# Reading a nanobody interface through its replacements

The target was a bacterial four helix bundle protein.

Target sequence: MSEGPSATGDRPSGGEGSRPIRSYEDLEAWQFAVALAESVYRATEAFPTDETFGLRSQMRRAAVSVPSNIAEGWGRQSRKDYVRFLRTARGSLYELQTQVEIACRVGLLAPDNAGTLRGDADRAGRVLHGLIRSLA

Starting nanobody, numbered sequentially rather than by an antibody scheme: EVQLVESGGGLVQAGGSLRLSCAASGFIFEPRRMGWYRQAPGKQRVVVASISYSGFTDYPDSVKGRFTISRDNAKNTVYLQMNSLKPEDTAVYYCAKINPFANEADHWGQGTQVTVSS

Here is the predicted structure of the unmutated complex.
């Protein structure tokens, strides 16, 4: 019989009265990075079809790379490797921020959506930077 | 532990308005996609609004233009403004924390009853 609580254990009860780090999904940096990626997908939905393999694709790839590298770093055996992946995530964040500015200047990204993405990237960046510093 | 506490339900005449509130605790609220679901008697619980961290919203056609979801990250609170209410909006309304990977609620509140009379 499975170890989980009864049938209600599969329901959304969440963490058992504490916030243990059971996986990279518990990391604040990862959670804000995923939220940023969600925002990028929504903000780029209206990009014209001829950008499917252009800036739309590039921005989405950079956005996904941020939480992906955070998760990869968490799974490494050493703090040095962990920090290296976190710095890679930060590099992808800088790439995304640059792409947001380009998309705004060329009229692909509405000003309101650009403001949203700037704010989301700033928040994810501050949390990610704090994590990197805590490990240095 | 995750807690979602709904309030603001009640009895209202058709054409009227109600504003629901959901106080959230026990998790990192700000980056989390949140939603409102409803369940009419004998029916499945269905989504009526969702809102991302950044304020992107989604609504089914049945409520689009009448319902507005919003959030206040400083207060860990989600709101549902319901205007032009119809008898078919009668249901128990649930606040939900949405799992972005499964695209479904992973936690629910106790619900608040909304009854719209003709």
């Amino acid at each position: 019989m499975s170890e989980g609580p009864s049938a209600t254990g599969d329901r959304p009860s969440g963490g058992e009265g504490s916030r243990p780090i059971r996986s990279y999904e518990d990391l604040e940096a990862w959670q804000f990075a995923v939220a940023l990626a969600e925002s990028v997908y929504r903000a780029t939905e209206a990009f014209p079809t001829d950008e499917t393999f252009g800036l739309r694709s590039q921005m989405r790839r950079a956005a996904v790379s941020v939480p992906s590298n955070i998760a990869e770093g968490w799974g490494r055996q050493s703090r040095k490797d962990y920090v290296r992946f976190l710095r890679t995530a930060r590099g992808s964040l800088y790439e995304l921020q640059t792409q947001v500015e380009i998309a705004c200047r060329v009229g692909l990204l509405a000003p309101d959506n650009a403001g949203t993405l700037r704010g989301d990237a700033d928040r994810a960046g501050r949390v990610l930077h704090g994590l990197i510093r805590s490990l240095a | 532990e995750v807690q979602l506490v709904e309030s603001g339900g009640g009895l209202v005449q058709a054409g009227g308005s109600l504003r629901l509130s959901c106080a959230a605790s026990g998790f990192i609220f700000e980056p989390r996609r949140m939603g409102w679901y409803r369940q009419a008697p004998g029916k499945q619980r269905v989504v009526v609004a969702s809102i991302s961290y950044s304020g992107f919203t989604d609504y089914p056609d049945s409520v689009k233009g009448r319902f507005t979801i919003s959030r206040d990250n400083a207060k860990n609170t989600v709101y549902l403004q319901m205007n032009s209410l119809k008898p078919e909006d009668t249901a128990v309304y649930y606040c939900a924390k949405i799992n972005p990977f499964a695209n479904e609620a992973d936690h629910w509140g106790q619900g608040t009853q909304v009854t719209v009379s003709s």

All structures and binding effects here came from computation, not measurement.

## Trial 1: Ile28→Leu

Ile28→Leu, in the binder's CDR1, was predicted to be favorable for binding. Isoleucine had packed against target Glu28 and Gln31, and leucine kept both while also reaching Phe32. The two side chains are the same size, but leucine branches farther from the backbone, which probably helped it meet the aromatic ring. The variant became the current lead.

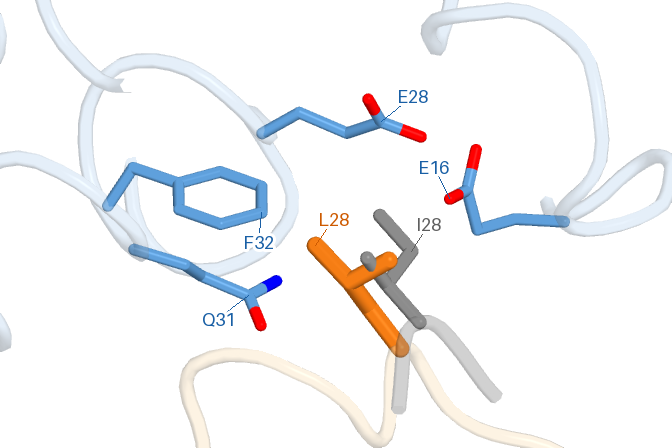
Ile28→Leu beside target Glu28, Gln31 and Phe32, with the old side chain gray, the new one orange and target residues blue. Throughout, dashed lines are the polar contacts of just the one model drawn; the text follows the consensus of the predictions, so the two can differ.

## Trial 2: Phe27→Val and Phe56→Leu

The variant with Phe27→Val in CDR1 and Phe56→Leu in CDR2 was predicted to perform far worse than the current lead. It could not be placed reliably on the target. Binder Phe27 had made no steady target contact, whereas Phe56 had rested against target Ser39 and Arg42. Either lost packing or a disturbed CDR1 could have been responsible. Neither replacement was kept.

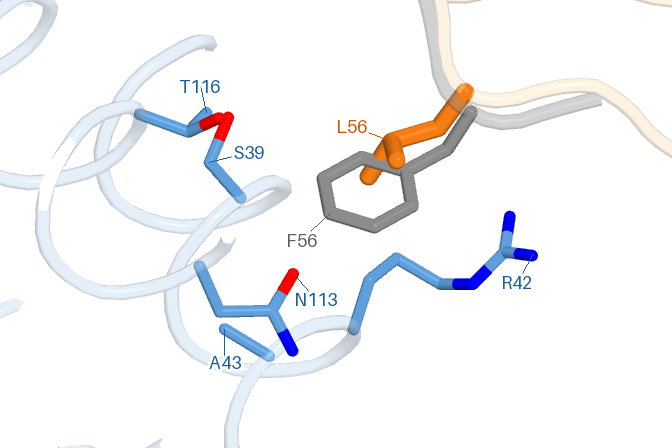
Phe56→Leu laid onto the earlier design's pose, near target Ser39, Arg42 and Ala43.

## Trial 3: Ser52→Leu and Pro100→Lys

Together, Ser52→Leu in CDR2 and Pro100→Lys in CDR3 destabilized the modelled complex. Leucine packed against target Glu38, which serine had only grazed, and position 100 traded target Val34 for Trp30. Binder Phe56 gained target Asn113 and Thr116, but binder Ser54 lost its hydrogen bond to target Asp120. The added packing apparently did not repay the losses, and the current lead stayed.

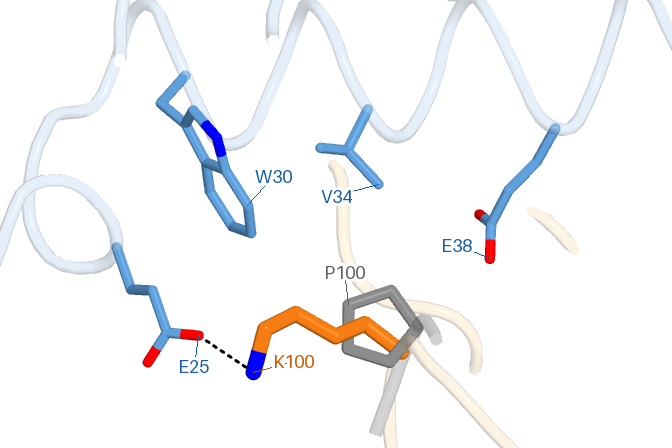
Pro100→Lys with target Glu25, Trp30, Val34 and Glu38.

## Trial 4: Pro31→Leu and Phe56→Lys

Under Pro31→Leu in CDR1 and Phe56→Lys in CDR2, predicted affinity fell sharply. Proline had sat against target Gln31 and Phe32, but the variant had no dependable binding geometry. The pair removed a backbone constraint and put a positive charge where Phe56 had met target Arg42. Either might have hurt, and both were discarded.

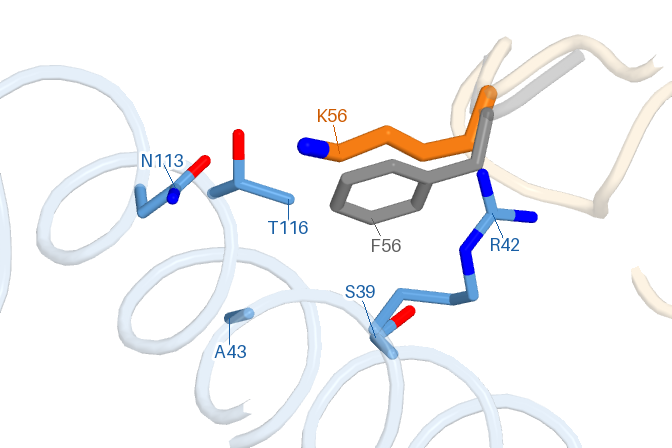
Phe56→Lys superimposed on the earlier design's pose, near target Ser39, Arg42 and Ala43.

## Trial 5: Leu28→Asn and Phe56→Lys

The computed effect of Leu28→Asn in CDR1 with Phe56→Lys in CDR2 was strongly unfavorable for binding. The variant's placement was uncertain. Polar asparagine may have been a poor substitute for leucine against target Phe32, while lysine again risked repelling target Arg42. The current lead kept Leu28 and Phe56.

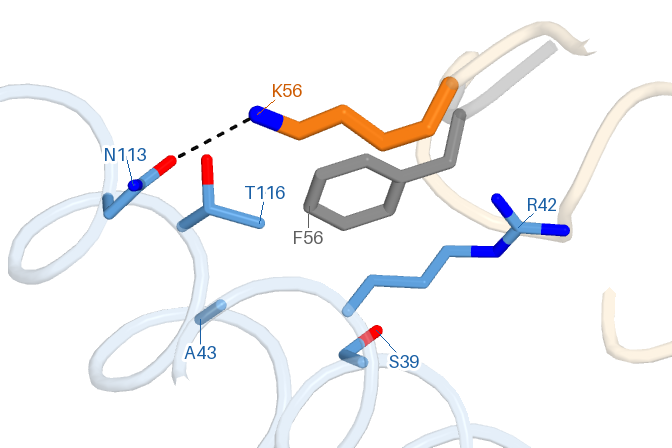
Phe56→Lys with target Ser39, Arg42, Asn113 and Thr116.

## Trial 6: Asp58→Trp

The CDR2 variant Asp58→Trp performed far worse than the current lead in the predictions. Aspartate had formed a salt bridge with target Arg42, and with tryptophan no convincing complex emerged. A large neutral ring cannot reproduce that charge pairing, although its bulk may also have mattered. Asp58 was retained.

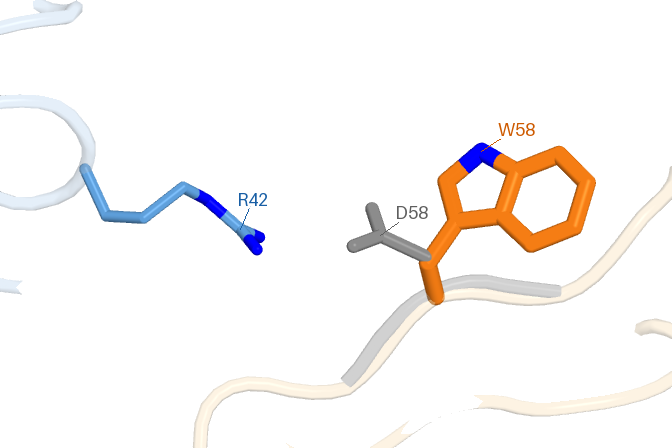
Asp58→Trp laid onto the earlier design's pose, beside target Arg42.

## Trial 7: Pro100→Tyr and Ala102→Ser

Pro100→Tyr and Ala102→Ser, both in CDR3, were predicted to stabilize the complex. Tyrosine kept proline's contact with target Val34, added packing against Trp30 and Gln31, and hydrogen-bonded to Gln31. Binder Phe101 exchanged target Val34 for Glu25, while position 102 had no steady target contact before or after. Tyrosine's broad ring and polar tip offered the likelier explanation, though its effect was not isolated. Both replacements entered the current lead.

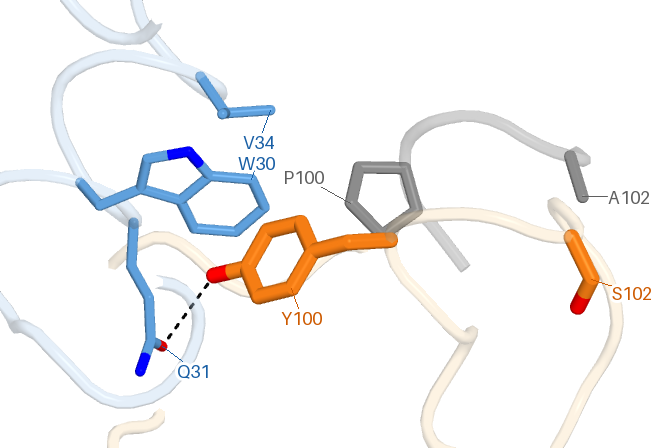
Pro100→Tyr and Ala102→Ser with target Trp30, Gln31 and Val34.

## Trial 8: Pro31→Met and Phe101→Glu

With Pro31→Met in CDR1 and Phe101→Glu in CDR3, expected affinity dropped steeply. No trustworthy bound structure was obtained. Binder Phe101 had lain against target Glu25 and Trp30, an acid and an aromatic ring unlikely to welcome glutamate. Flexible methionine also replaced a rigid proline, so the cause remained ambiguous. The current lead was unchanged.

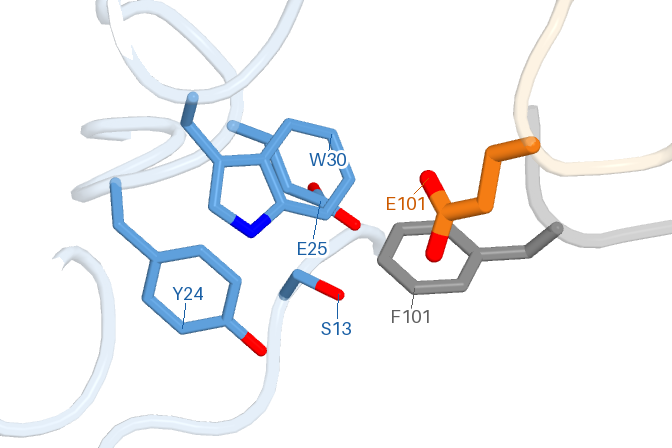
Phe101→Glu with target Tyr24, Glu25 and Trp30.

## Trial 9: Pro31→Val and Ser52→Asp

Pro31→Val in CDR1 plus Ser52→Asp in CDR2 was computed to be highly unfavorable for binding. The new contacts could not be assigned with confidence. Serine had brushed target Glu38, so aspartate may have brought like charges together, while valine may have upset the fit against target Gln31 and Phe32. Neither was carried forward.

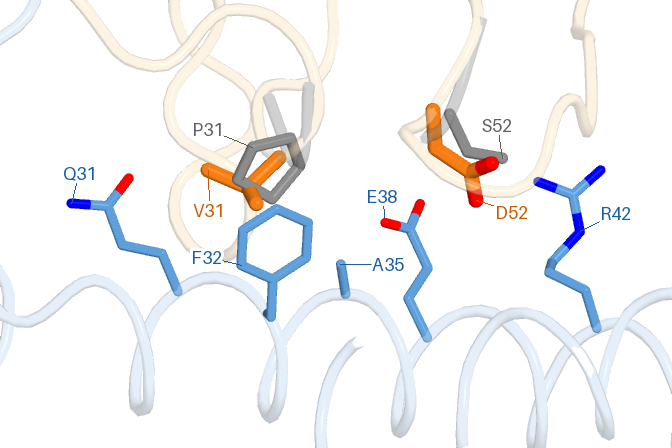
Pro31→Val and Ser52→Asp overlaid on the earlier design's pose, with target Gln31, Phe32 and Glu38.

## Trial 10: Arg33→Ser and Phe56→Leu

The variant combining Arg33→Ser in CDR1 with Phe56→Leu in CDR2 was predicted to fare much worse than the current lead. Its position on the target was unresolved. Serine could not replace arginine's salt bridge to target Glu38, and leucine offered less surface than the ring that had covered target Ser39, Arg42 and Ala43. Both losses plausibly contributed, and the pair was dropped.

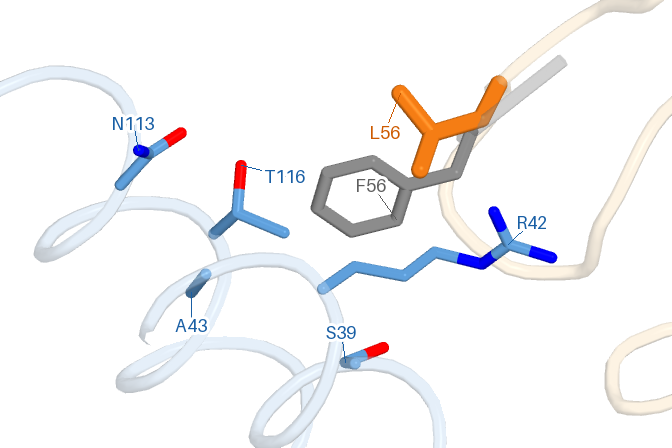
Phe56→Leu with target Ser39, Arg42 and Ala43.

## Trial 11: Pro31→Val

On its own, Pro31→Val in CDR1 greatly destabilized the modelled complex. No reliable arrangement remained, so this replacement could have sufficed for the result of trial 9. Valine is nonpolar and similar in size, which suggested that proline's ring mattered, perhaps by shaping the loop against target Gln31 and Phe32. The current lead kept Pro31.

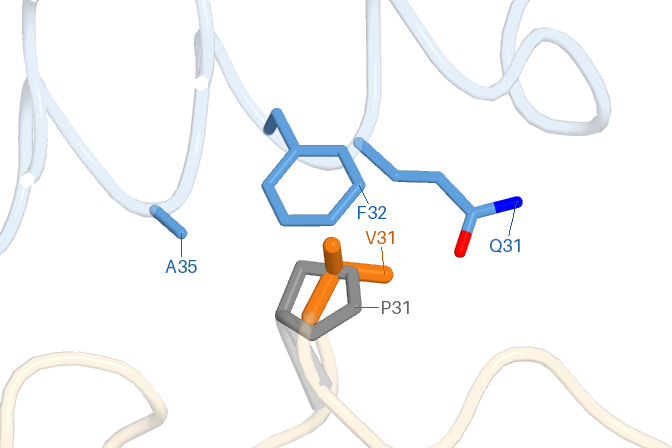
Pro31→Val laid onto the earlier design's pose, with target Gln31, Phe32 and Ala35.

## Trial 12: Pro31→Phe and Ser54→Thr

Under Pro31→Phe in CDR1 and Ser54→Thr in CDR2, computed affinity fell a long way. The binding mode was unclear. Serine had hydrogen-bonded to target Ser39 and Asp120, and threonine kept the hydroxyl but added a methyl group that might have crowded them. Losing proline could also have explained the result, so threonine could not be judged separately. Both were set aside.

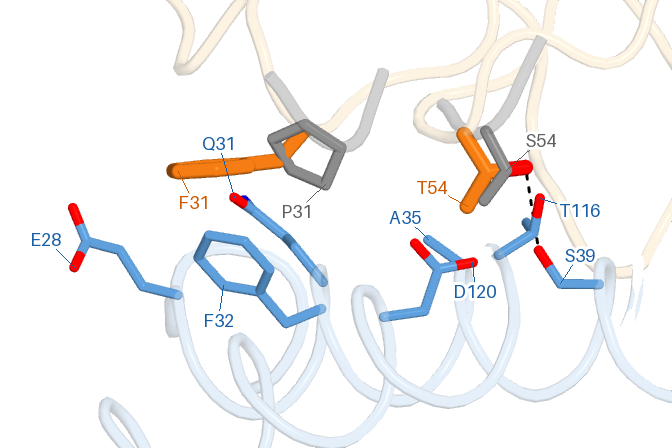
Ser54→Thr and Pro31→Phe with target Gln31, Phe32, Ser39 and Asp120.

## Trial 13: Thr57→Ala and Asp58→Ile

The CDR2 pair Thr57→Ala and Asp58→Ile had a strongly unfavorable predicted effect on binding. Alanine lost threonine's glancing contact with target Arg42, and isoleucine only skimmed that arginine where aspartate had made a salt bridge. Binder Ser54 also lost its hydrogen bond to target Asp120, and binder Phe56 left target Ser39 and Ala43. Taken with trial 6, this suggested a need for negative charge at position 58. The current lead stood.

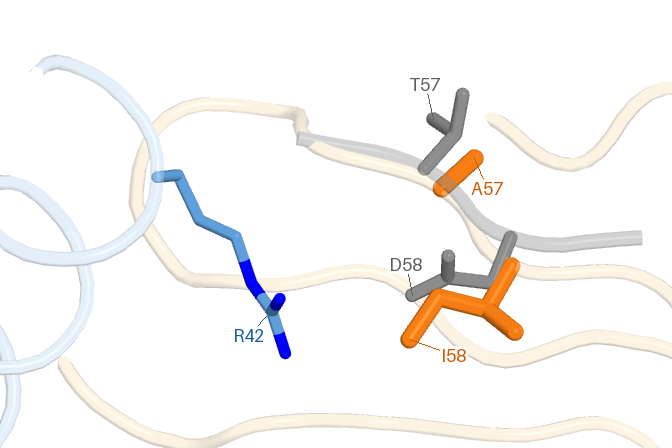
Asp58→Ile and Thr57→Ala beside target Arg42.

## Trial 14: Arg33→Lys and Tyr100→Arg

The variant with Arg33→Lys in CDR1 and Tyr100→Arg in CDR3 was predicted to perform worse than the current lead. Lysine hardly reached target Glu38, so keeping the charge did not keep the salt bridge, perhaps because lysine is shorter. Binder Arg100 still met target Trp30 and Val34 but lost the packing and hydrogen bond with Gln31, and binder Phe101 left target Glu25. Neither replacement was adopted.

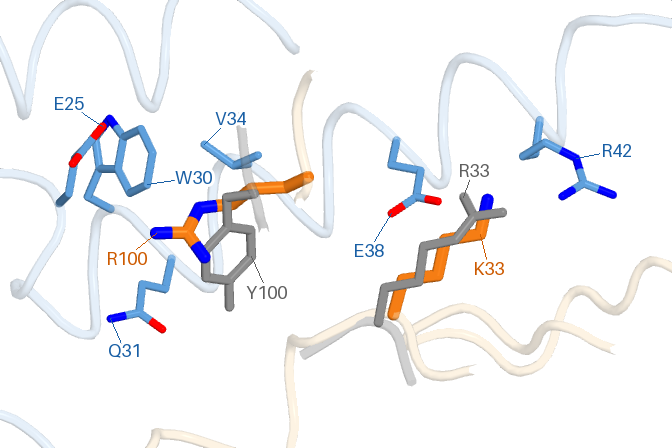
Tyr100→Arg and Arg33→Lys with target Trp30, Gln31, Val34 and Glu38.

## Trial 15: Pro31→Val and Tyr100→Pro

Pro31→Val in CDR1 with Tyr100→Pro in CDR3 severely destabilized the predicted complex. The variant could not be positioned with any certainty. Restoring proline at 100 removed the tyrosine that had hydrogen-bonded to target Gln31, but Pro31→Val alone had already caused a large decline, so any further cost was hidden. The current lead remained.

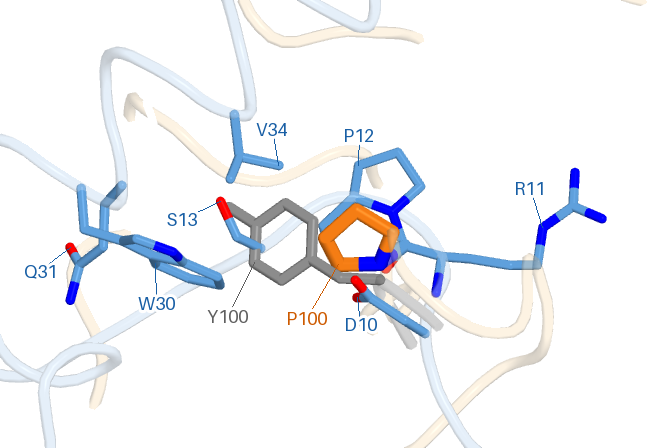
Tyr100→Pro with target Trp30, Gln31 and Val34.

## Trial 16: Arg32→Thr and Tyr100→Lys

With Arg32→Thr in CDR1 and Tyr100→Lys in CDR3, modelled affinity went down sharply. No credible interface emerged. Binder Arg32 had touched target Gln31 only lightly, whereas Tyr100 had spread across target Trp30, Gln31 and Val34. Yet Lys100 had allowed a defined complex in trial 3, so the contacts did not fully explain this drop. Both replacements were rejected.

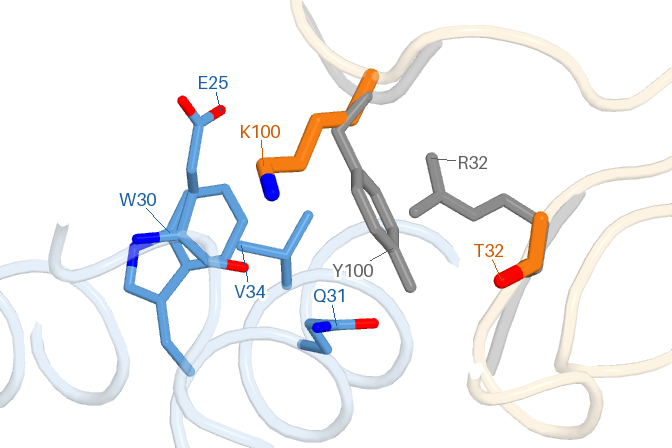
Tyr100→Lys and Arg32→Thr placed on the earlier design's pose, with target Trp30, Gln31 and Val34.

## Trial 17: Tyr53→Phe and Asn99→Leu

Tyr53→Phe in CDR2 with Asn99→Leu in CDR3 was predicted to be favorable for binding. Without its hydroxyl, the ring still met target Phe32, Ala35 and Asp120 and added Arg123, against which binder Glu30 now packed too. Position 99 made no steady target contact in either form.

Nearby, binder Tyr100 gained target Ala35 but gave up Trp30 and the Gln31 hydrogen bond, and binder Phe101 gained target Ala37. Binder Arg33 no longer lay close to the like charge of target Arg42. A snugger ring, a reshaped CDR3 or both may have helped. The variant became the current lead.

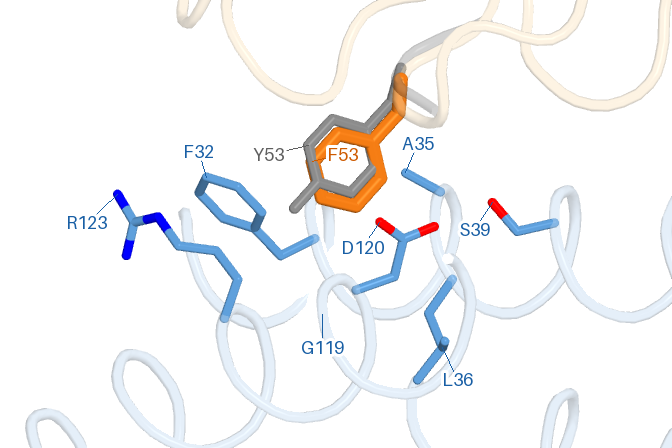
Tyr53→Phe with target Phe32, Ala35, Asp120 and Arg123.

## What the predictions favor

The best design came from trial 17 and carried Ile28→Leu, Tyr53→Phe, Asn99→Leu, Pro100→Tyr and Ala102→Ser. It was predicted to bind far better than the start, with a confidently modelled interface.

Final sequence: EVQLVESGGGLVQAGGSLRLSCAASGFLFEPRRMGWYRQAPGKQRVVVASISFSGFTDYPDSVKGRFTISRDNAKNTVYLQMNSLKPEDTAVYYCAKILYFSNEADHWGQGTQVTVSS

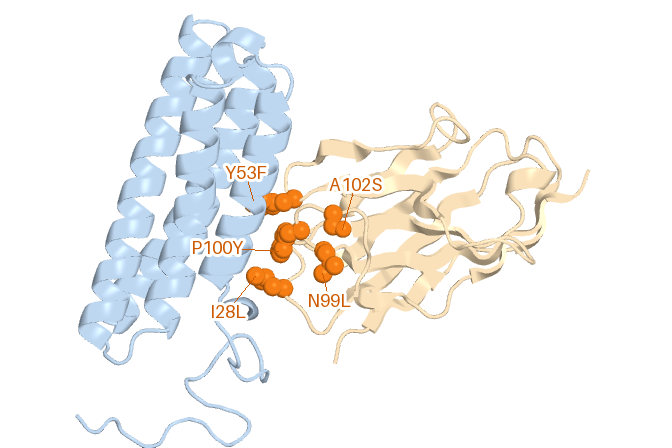
The whole final complex, with the target pale blue, the binder pale orange and side chains that differ from the start as orange spheres.

The predictions favor nonpolar and aromatic packing along the target's helices. Binder Leu28, Pro31 and Phe53 gathered around target Phe32, while binder Phe56 lay against target Arg42, Asn113 and Thr116. In CDR3, Tyr100 covered target Val34 and Ala35, and Phe101 met target Ala37, Glu38 and Tyr41.

They also favor matched polar partners: acids at binder positions 30 and 58 for target Arg123 and Arg42 respectively, arginine at 33 for target Glu38, and a small hydroxyl side chain at 54 for target Ser39 and Asp120.

The clearest things to avoid are replacing binder Pro31 and exchanging Asp58 for a bulky neutral residue. The predictions also disfavor losing Arg33 or the binder's aromatic rings at 56, 100 and 101, although that evidence came only from paired replacements.